# Varying an antibody Fv against a DUF4873 protein

The target is a DUF4873 domain-containing protein from Mycobacteriaceae.

Target sequence: MTAHDDGVYAGPASLVVDDQRHPVRIRLTGHLNAFDGHYHWQGTVHDAPAEVKAGRAVVLCIGDRDAPARLLEHTAAGDLMISGTGCPPFWP

Starting Fv, numbered sequentially along each chain: VH: QVQLVQSGAEVKKPGASVKVSCKAFGYVSTNYDIHWVRQAPGQGLEWVGWILPKNGETRYAQKFQGRVTMTRDTSISTAYMELSRLRSDDTAVYYCARPSESYPRAFGSWGQGTMVTVSS VL: DIQMTQSPSSVSASVGDRVTIACQASQYIDLYLNWYQQRPGKAPQLLIYAAENRHSGVPSRFSGSGSGTDFTLTINSLQPEDFATYYCQQADNEPWTFGGGTKLEIK

All structures here are computed rather than measured, so every effect on binding is a prediction.

## 1. VL N53L

VL Asn53, in CDR-L2, hydrogen-bonds to target Arg56 and to the backbone of target Asp18 and Ala57. Can leucine, of similar size, take its place?

The mutation is predicted to impair binding severely, and the Fv has no reliable placement on the target. Leucine's side chain cannot form hydrogen bonds, which probably matter more here than size.

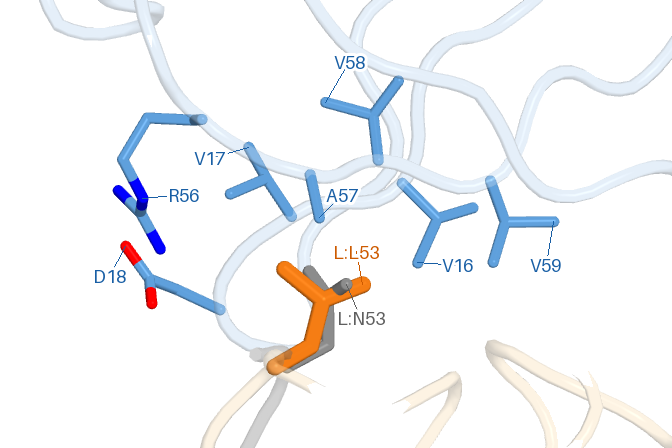
VL N53L near target Asp18, Arg56 and Ala57, with the old side chain gray, the new one orange and target residues blue. Each close-up shows one of several predicted models, with close polar atoms joined by dashes; some don't hold up in repeat predictions, and the text doesn't count them.

## 2. VH S102K + VL R54N

VH Ser102, in CDR-H3, hydrogen-bonds to target Asp19. VL Arg54, in CDR-L2, meets target Asp18 through packing, a salt bridge and a backbone hydrogen bond. What follows when they become lysine and asparagine?

Predicted binding hardly changes, and the starting design stays. VH Lys102 lies against target Val16 and Asp19 and bonds to the latter's backbone. VL Asn54 keeps only the backbone bond, while VL Asn53, His55 and Ser56 each lose a hydrogen bond. Gains and losses may cancel.

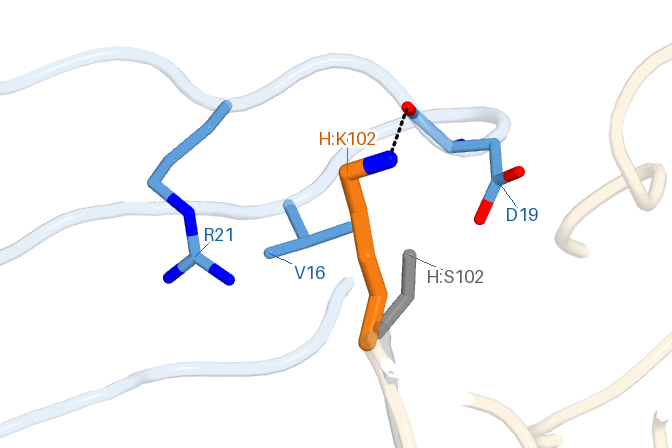
VH S102K beside target Val16, Asp19 and Arg21.

## 3. VH Y103I

VH Tyr103, in CDR-H3, rests against target Val59 and Pro68. Does isoleucine suit these nonpolar partners?

The modelled interface deteriorates sharply, leaving no dependable arrangement to inspect. A broad ring may span the two target residues in a way that a shorter, branched chain cannot.

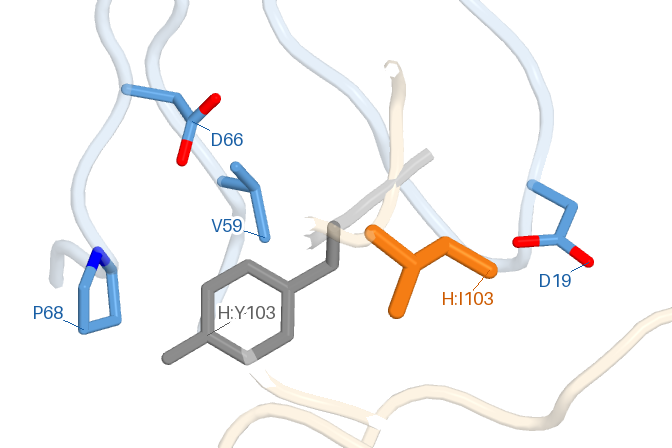
VH Y103I with target Val59, Asp66 and Pro68.

## 4. VL Y49N

The framework residue VL Tyr49 touches target Val59 and Asp19, hydrogen-bonding to both the side chain and backbone of the aspartate. How does asparagine, also a hydrogen-bond donor, fare?

It is predicted to diminish binding greatly, and the complex's geometry becomes uncertain. Asparagine probably lacks the ring's reach and packing surface, and nothing else in this design compensates.

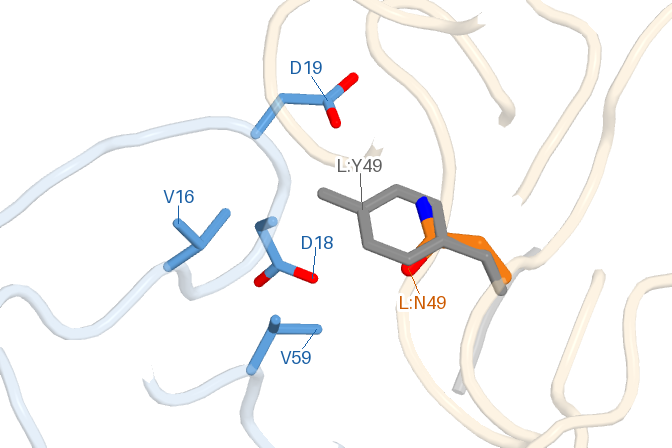
VL Y49N near target Asp19 and Val59.

## 5. VH S102I + VL L31Q

VH Ser102 bonds to target Asp19, while VL Leu31, in CDR-L1, nestles against target Ala57, Pro68, Ala69 and Arg70. What if the first becomes nonpolar isoleucine and the second polar glutamine?

Together they are predicted to impair binding heavily, and no trustworthy pose emerges. Losing the hydroxyl or putting an amide on a largely nonpolar patch could each be responsible.

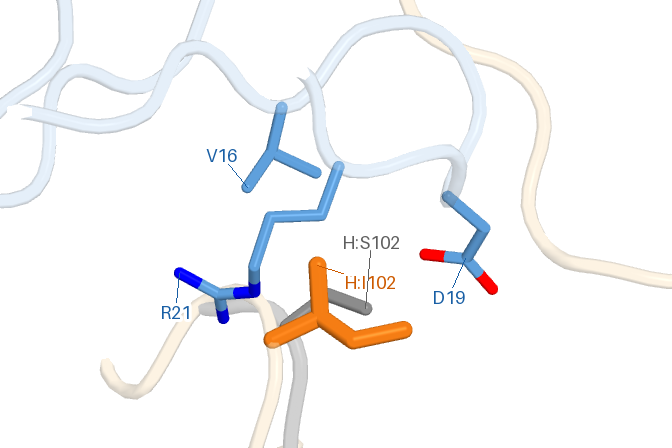
VH S102I, laid onto the earlier design's pose, with target Val16, Asp19 and Arg21.

## 6. VL D30Y + VL Y49I

VL Asp30, in CDR-L1, only grazes target Thr85, whereas VL Tyr49 engages target Asp19 and Val59. What comes of tyrosine at the first position and isoleucine at the second?

The modelled interface is about as good as before, and neither mutation is kept. VL Tyr30 contacts target Pro68, Gly84 and Thr85 and bonds to the backbone of target Ser83, while VL Tyr28 reaches target His38. VL Ile49 merely brushes target Val59, and VL Glu52, His55 and Ser56 lose hydrogen bonds. The CDR-L1 gains plausibly offset those losses.

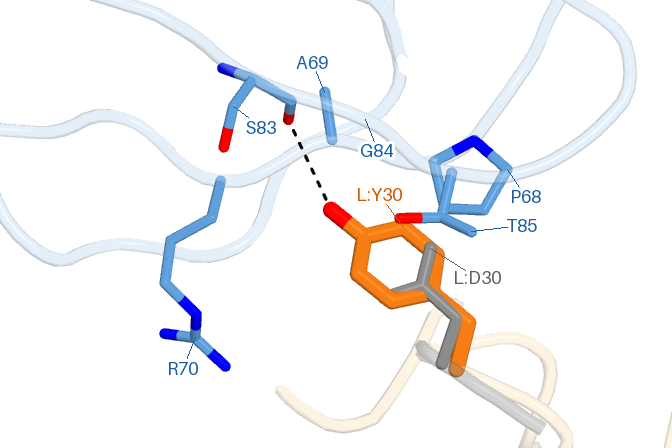
VL D30Y among target Pro68, Ser83, Gly84 and Thr85.

## 7. VL L31E + VL N53E

The patch under VL Leu31 includes target Arg70, and VL Asn53 bonds to target Arg56 and nearby backbone. How do two glutamates do beside these arginines?

They are predicted to diminish binding drastically, with no settled docking. Any charge attraction seems insufficient to replace leucine's packing or asparagine's hydrogen-bond donor, though the two effects cannot be separated.

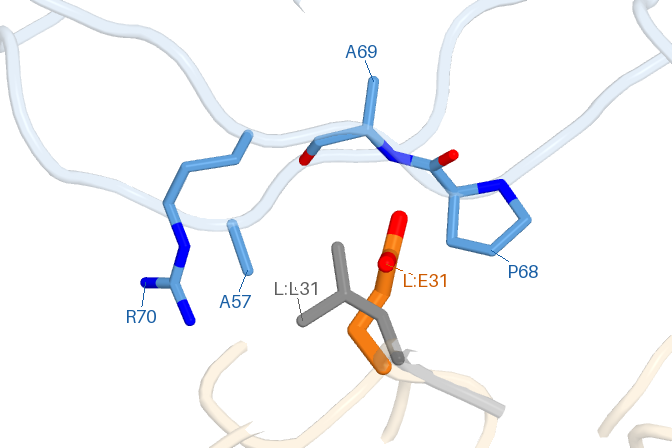
VL L31E, laid onto the earlier design's pose, with target Ala57, Pro68 and Arg70.

## 8. VL N53A

VL Asn53 sits close enough to bond to the backbone of target Asp18 and Ala57. Would a small alanine serve there?

The modelled interface deteriorates greatly, and its contacts cannot be read with confidence. Alanine is unlikely to crowd anything, so the missing amide is the simplest explanation, one that also fits leucine and glutamate.

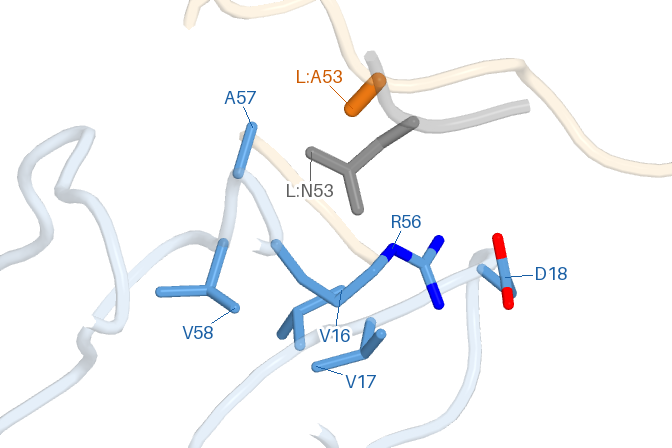
VL N53A near target Asp18, Arg56 and Ala57.

## 9. VL D92Y

VL Asp92, in CDR-L3, has no lasting contact with the target. Does a tyrosine there make any difference?

It is predicted to improve binding, and this becomes the best design so far. VL Tyr92 touches target His38 only lightly, too little to explain the result fully. Removing a negative charge near an acidic target may also help.

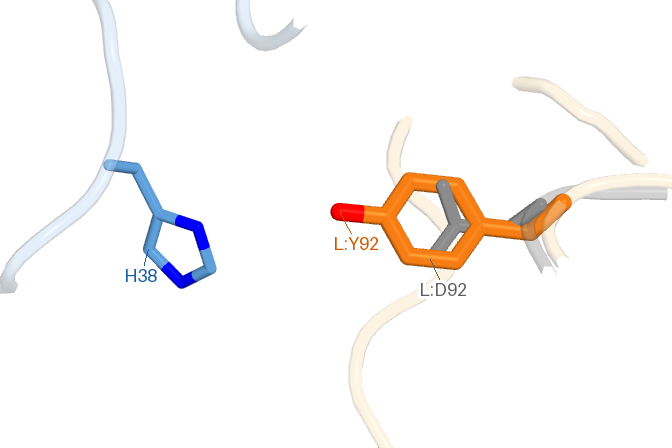
VL D92Y beside target His38.

## 10. VL L31M

In the best design so far, VL Leu31 lies against target Ala57, Pro68 and Ala69. Is methionine, similarly nonpolar, interchangeable with it?

The swap is predicted to impair binding severely. VL Met31 contacts target Pro68, Ala69 and Arg70 but leaves target Ala57, and the backbone of VL Gly66 loses its bond to target Arg70. Leucine's branched shape appears to matter beyond its hydrophobicity.

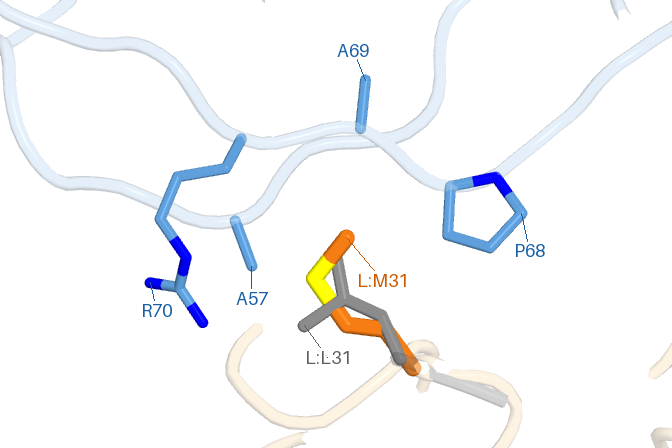
VL L31M with target Ala57, Pro68, Ala69 and Arg70.

## 11. VL Y32D

VL Tyr32, in CDR-L1, leans on target Pro68. What happens with aspartate in its place?

The modelled interface deteriorates steeply, and the Fv finds no convincing position. Aromatic rings pack well against proline, whereas a short carboxylate probably covers it poorly and is costly to shield from water.

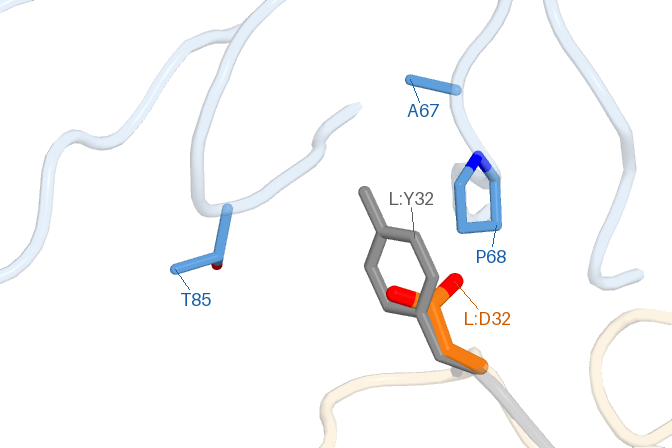
VL Y32D, laid onto the earlier design's pose, with target Ala67, Pro68 and Thr85.

## 12. VL D30S + VL A91P

VL Asp30 now rests against target Thr85, while VL Ala91, in CDR-L3, makes no consistent target contact. What do serine and proline, respectively, bring?

The pair is predicted to boost binding and joins VL D92Y in the best design so far. VL Ser30 keeps the packing and bonds to the backbone of target Thr85; VL Pro91 still has no steady partner. VH Tyr103 gains contact with target Asp66, and VL Arg54 loses its packing against target Asp18. The new bond, reduced negative charge or a stiffer loop might help, but neither mutation can be credited alone.

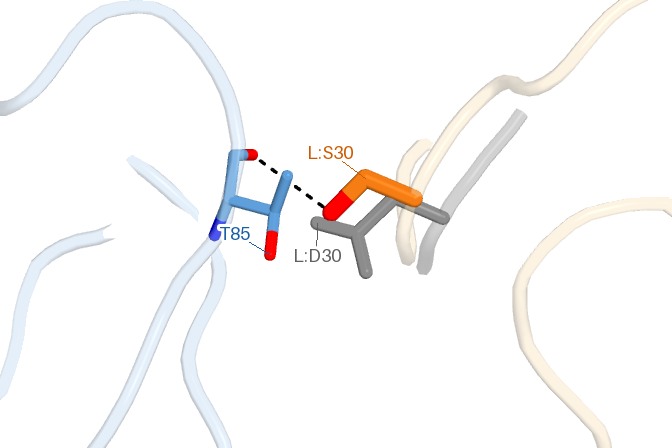
VL D30S beside target Thr85.

## 13. VH S102Y + VL H55L

VH Ser102 and VL His55 both hydrogen-bond to target Asp19, and the serine also presses against it. How does the site respond when they become tyrosine and leucine?

This design is predicted to diminish binding and is set aside. VH Tyr102 spreads over target Val16, Asp19 and Arg21, but VL Leu55 scarcely reaches the aspartate. Both original bonds disappear, along with one from VL Ser56. Extra packing apparently cannot repay a carboxylate for lost polar partners.

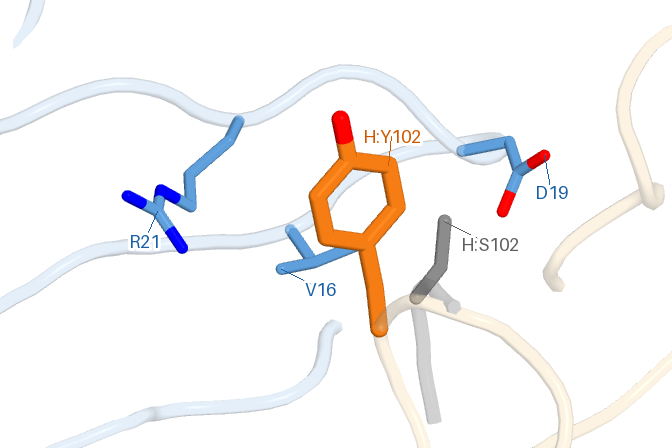
VH S102Y with target Val16, Asp19 and Arg21.

## 14. VH P104R

VH Pro104, in CDR-H3, sits against target Asp66. What results from trading its rigid ring for a flexible, positive arginine?

The modelled interface improves, and the mutation is carried forward. VH Arg104 retains the packing, bonds to the backbone of target Asp64, and uses its own backbone to bond to target Asp66. Elsewhere, VH Asn31 bonds to target Asp64, the backbone of VH Glu101 bonds to target Arg21, and VH Tyr103 regains target Pro68. Likely reasons are a backbone NH, which proline lacks, and a charge suited to this acidic stretch.

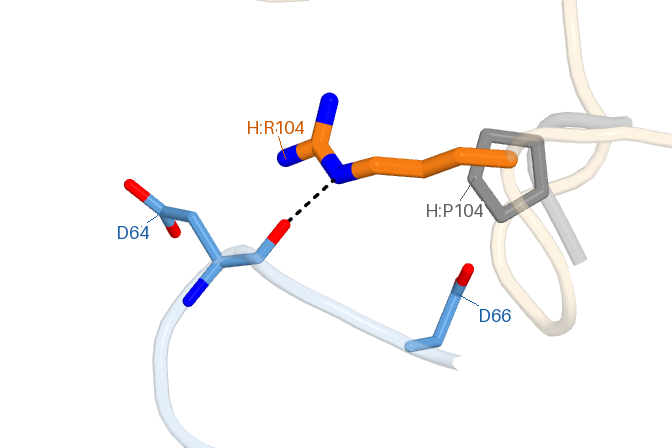
VH P104R near target Asp64 and Asp66.

## 15. VL L31Y + VL Y49H

VL Leu31 covers target Ala57 and Pro68 through Arg70, while VL Tyr49 holds target Asp19 and Val59. Can tyrosine and histidine, respectively, do these jobs?

The combination is predicted to impair binding greatly. VL Tyr31 misses target Ala69, and VL His49 only skims its partners. VL Glu52 loses its salt bridge to target Arg70, and VL Ser56 a bond to target Asp19. Excess bulk at the first site, short reach at the second, or both may be responsible.

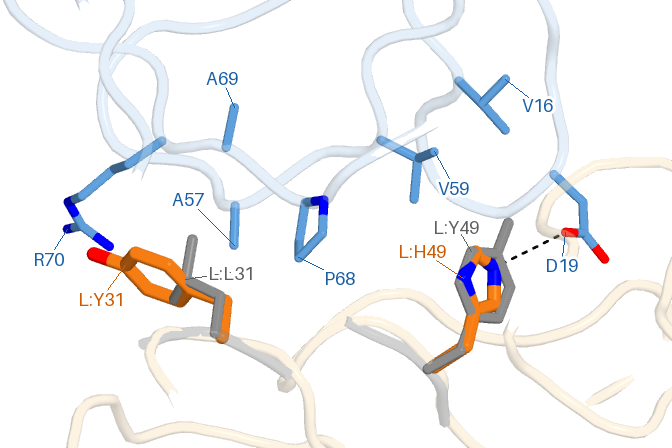
VL L31Y + VL Y49H with target Asp19, Ala57, Val59, Pro68 and Arg70.

## 16. VH Y103F

VH Tyr103 now contacts target Val59, Asp66 and Pro68. Does removing its hydroxyl to give phenylalanine matter?

Predicted binding is essentially unchanged, so tyrosine stays. VH Phe103 keeps target Val59 and Pro68 but loses target Asp66, and VH Ser102 no longer packs against target Asp19. Given the isoleucine result, the ring seems to be the important part.

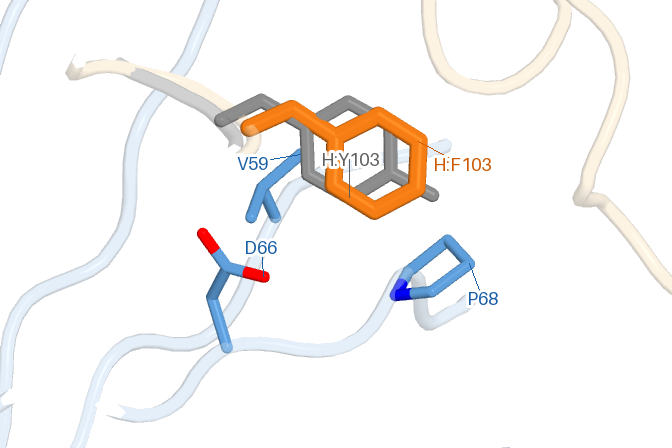
VH Y103F with target Val59, Asp66 and Pro68.

## 17. VH P99S + VH Y103F

VH Pro99, in CDR-H3, has no persistent target contact, while VH Tyr103 meets target Val59, Asp66 and Pro68. What if serine replaces the proline alongside the phenylalanine swap?

The modelled interface holds roughly level, and neither mutation is adopted. VH Ser99 gains no stable contact, and VH Phe103 again covers target Val59 and Pro68. The loop apparently presents its ring without needing this proline.

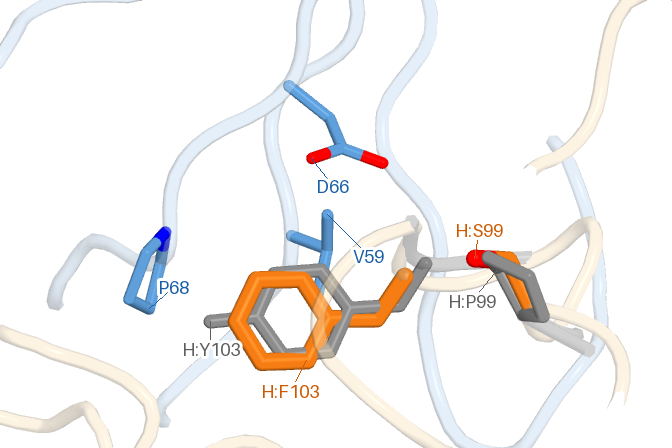
VH P99S + VH Y103F with target Val59, Asp66 and Pro68.

## What this target wants from a binder

The best design overall carries VH P104R + VL D30S + VL A91P + VL D92Y. It is predicted to bind far better than the start, with a confidently modelled interface.

Its sequence: VH: QVQLVQSGAEVKKPGASVKVSCKAFGYVSTNYDIHWVRQAPGQGLEWVGWILPKNGETRYAQKFQGRVTMTRDTSISTAYMELSRLRSDDTAVYYCARPSESYRRAFGSWGQGTMVTVSS VL: DIQMTQSPSSVSASVGDRVTIACQASQYISLYLNWYQQRPGKAPQLLIYAAENRHSGVPSRFSGSGSGTDFTLTINSLQPEDFATYYCQQPYNEPWTFGGGTKLEIK

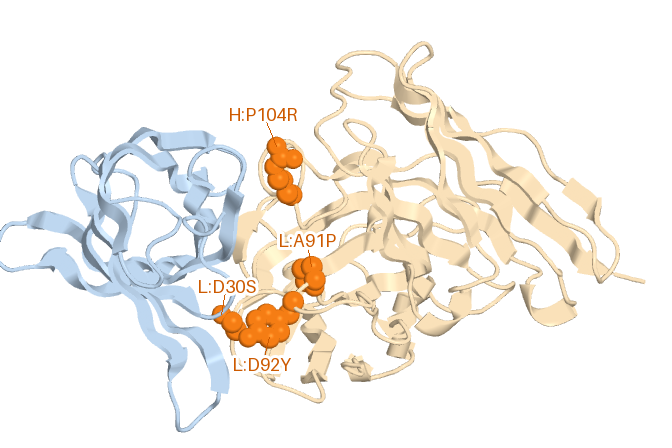
The whole final complex, with the target pale blue, the binder pale orange and side chains that differ from the start as orange spheres.

The predictions favor closely fitted packing on the target strands bearing Ala57, Val59 and Pro68: leucine at VL 31, tyrosine at VL 32 and an aromatic ring at VH 103. VL Tyr49 links this patch to target Asp19, and its replacement is tolerated only in the design that also carries VL D30Y.

Beside that patch, they favor polar partners. The amide of VL Asn53 bonds to target backbone, VL Glu52 pairs with target Arg56 and Arg70, and VL Arg54 pairs with target Asp18. VH Ser102, VL His55 and VL Ser56 surround target Asp19 with hydrogen bonds.

At the edges, they favor arginine at VH 104 beside target Asp64 and Asp66, and tyrosine at VL 92, which in the final model both packs against and bonds to target His38. VL Ser30 and Pro91 are favored as a pair, although neither holds a steady target contact in that model.

The predictions argue against reshaping VL Leu31, even to methionine, removing the amide of VL Asn53, trading the central rings for smaller side chains without compensation, and stripping target Asp19 of hydrogen bonds in exchange for bulk alone.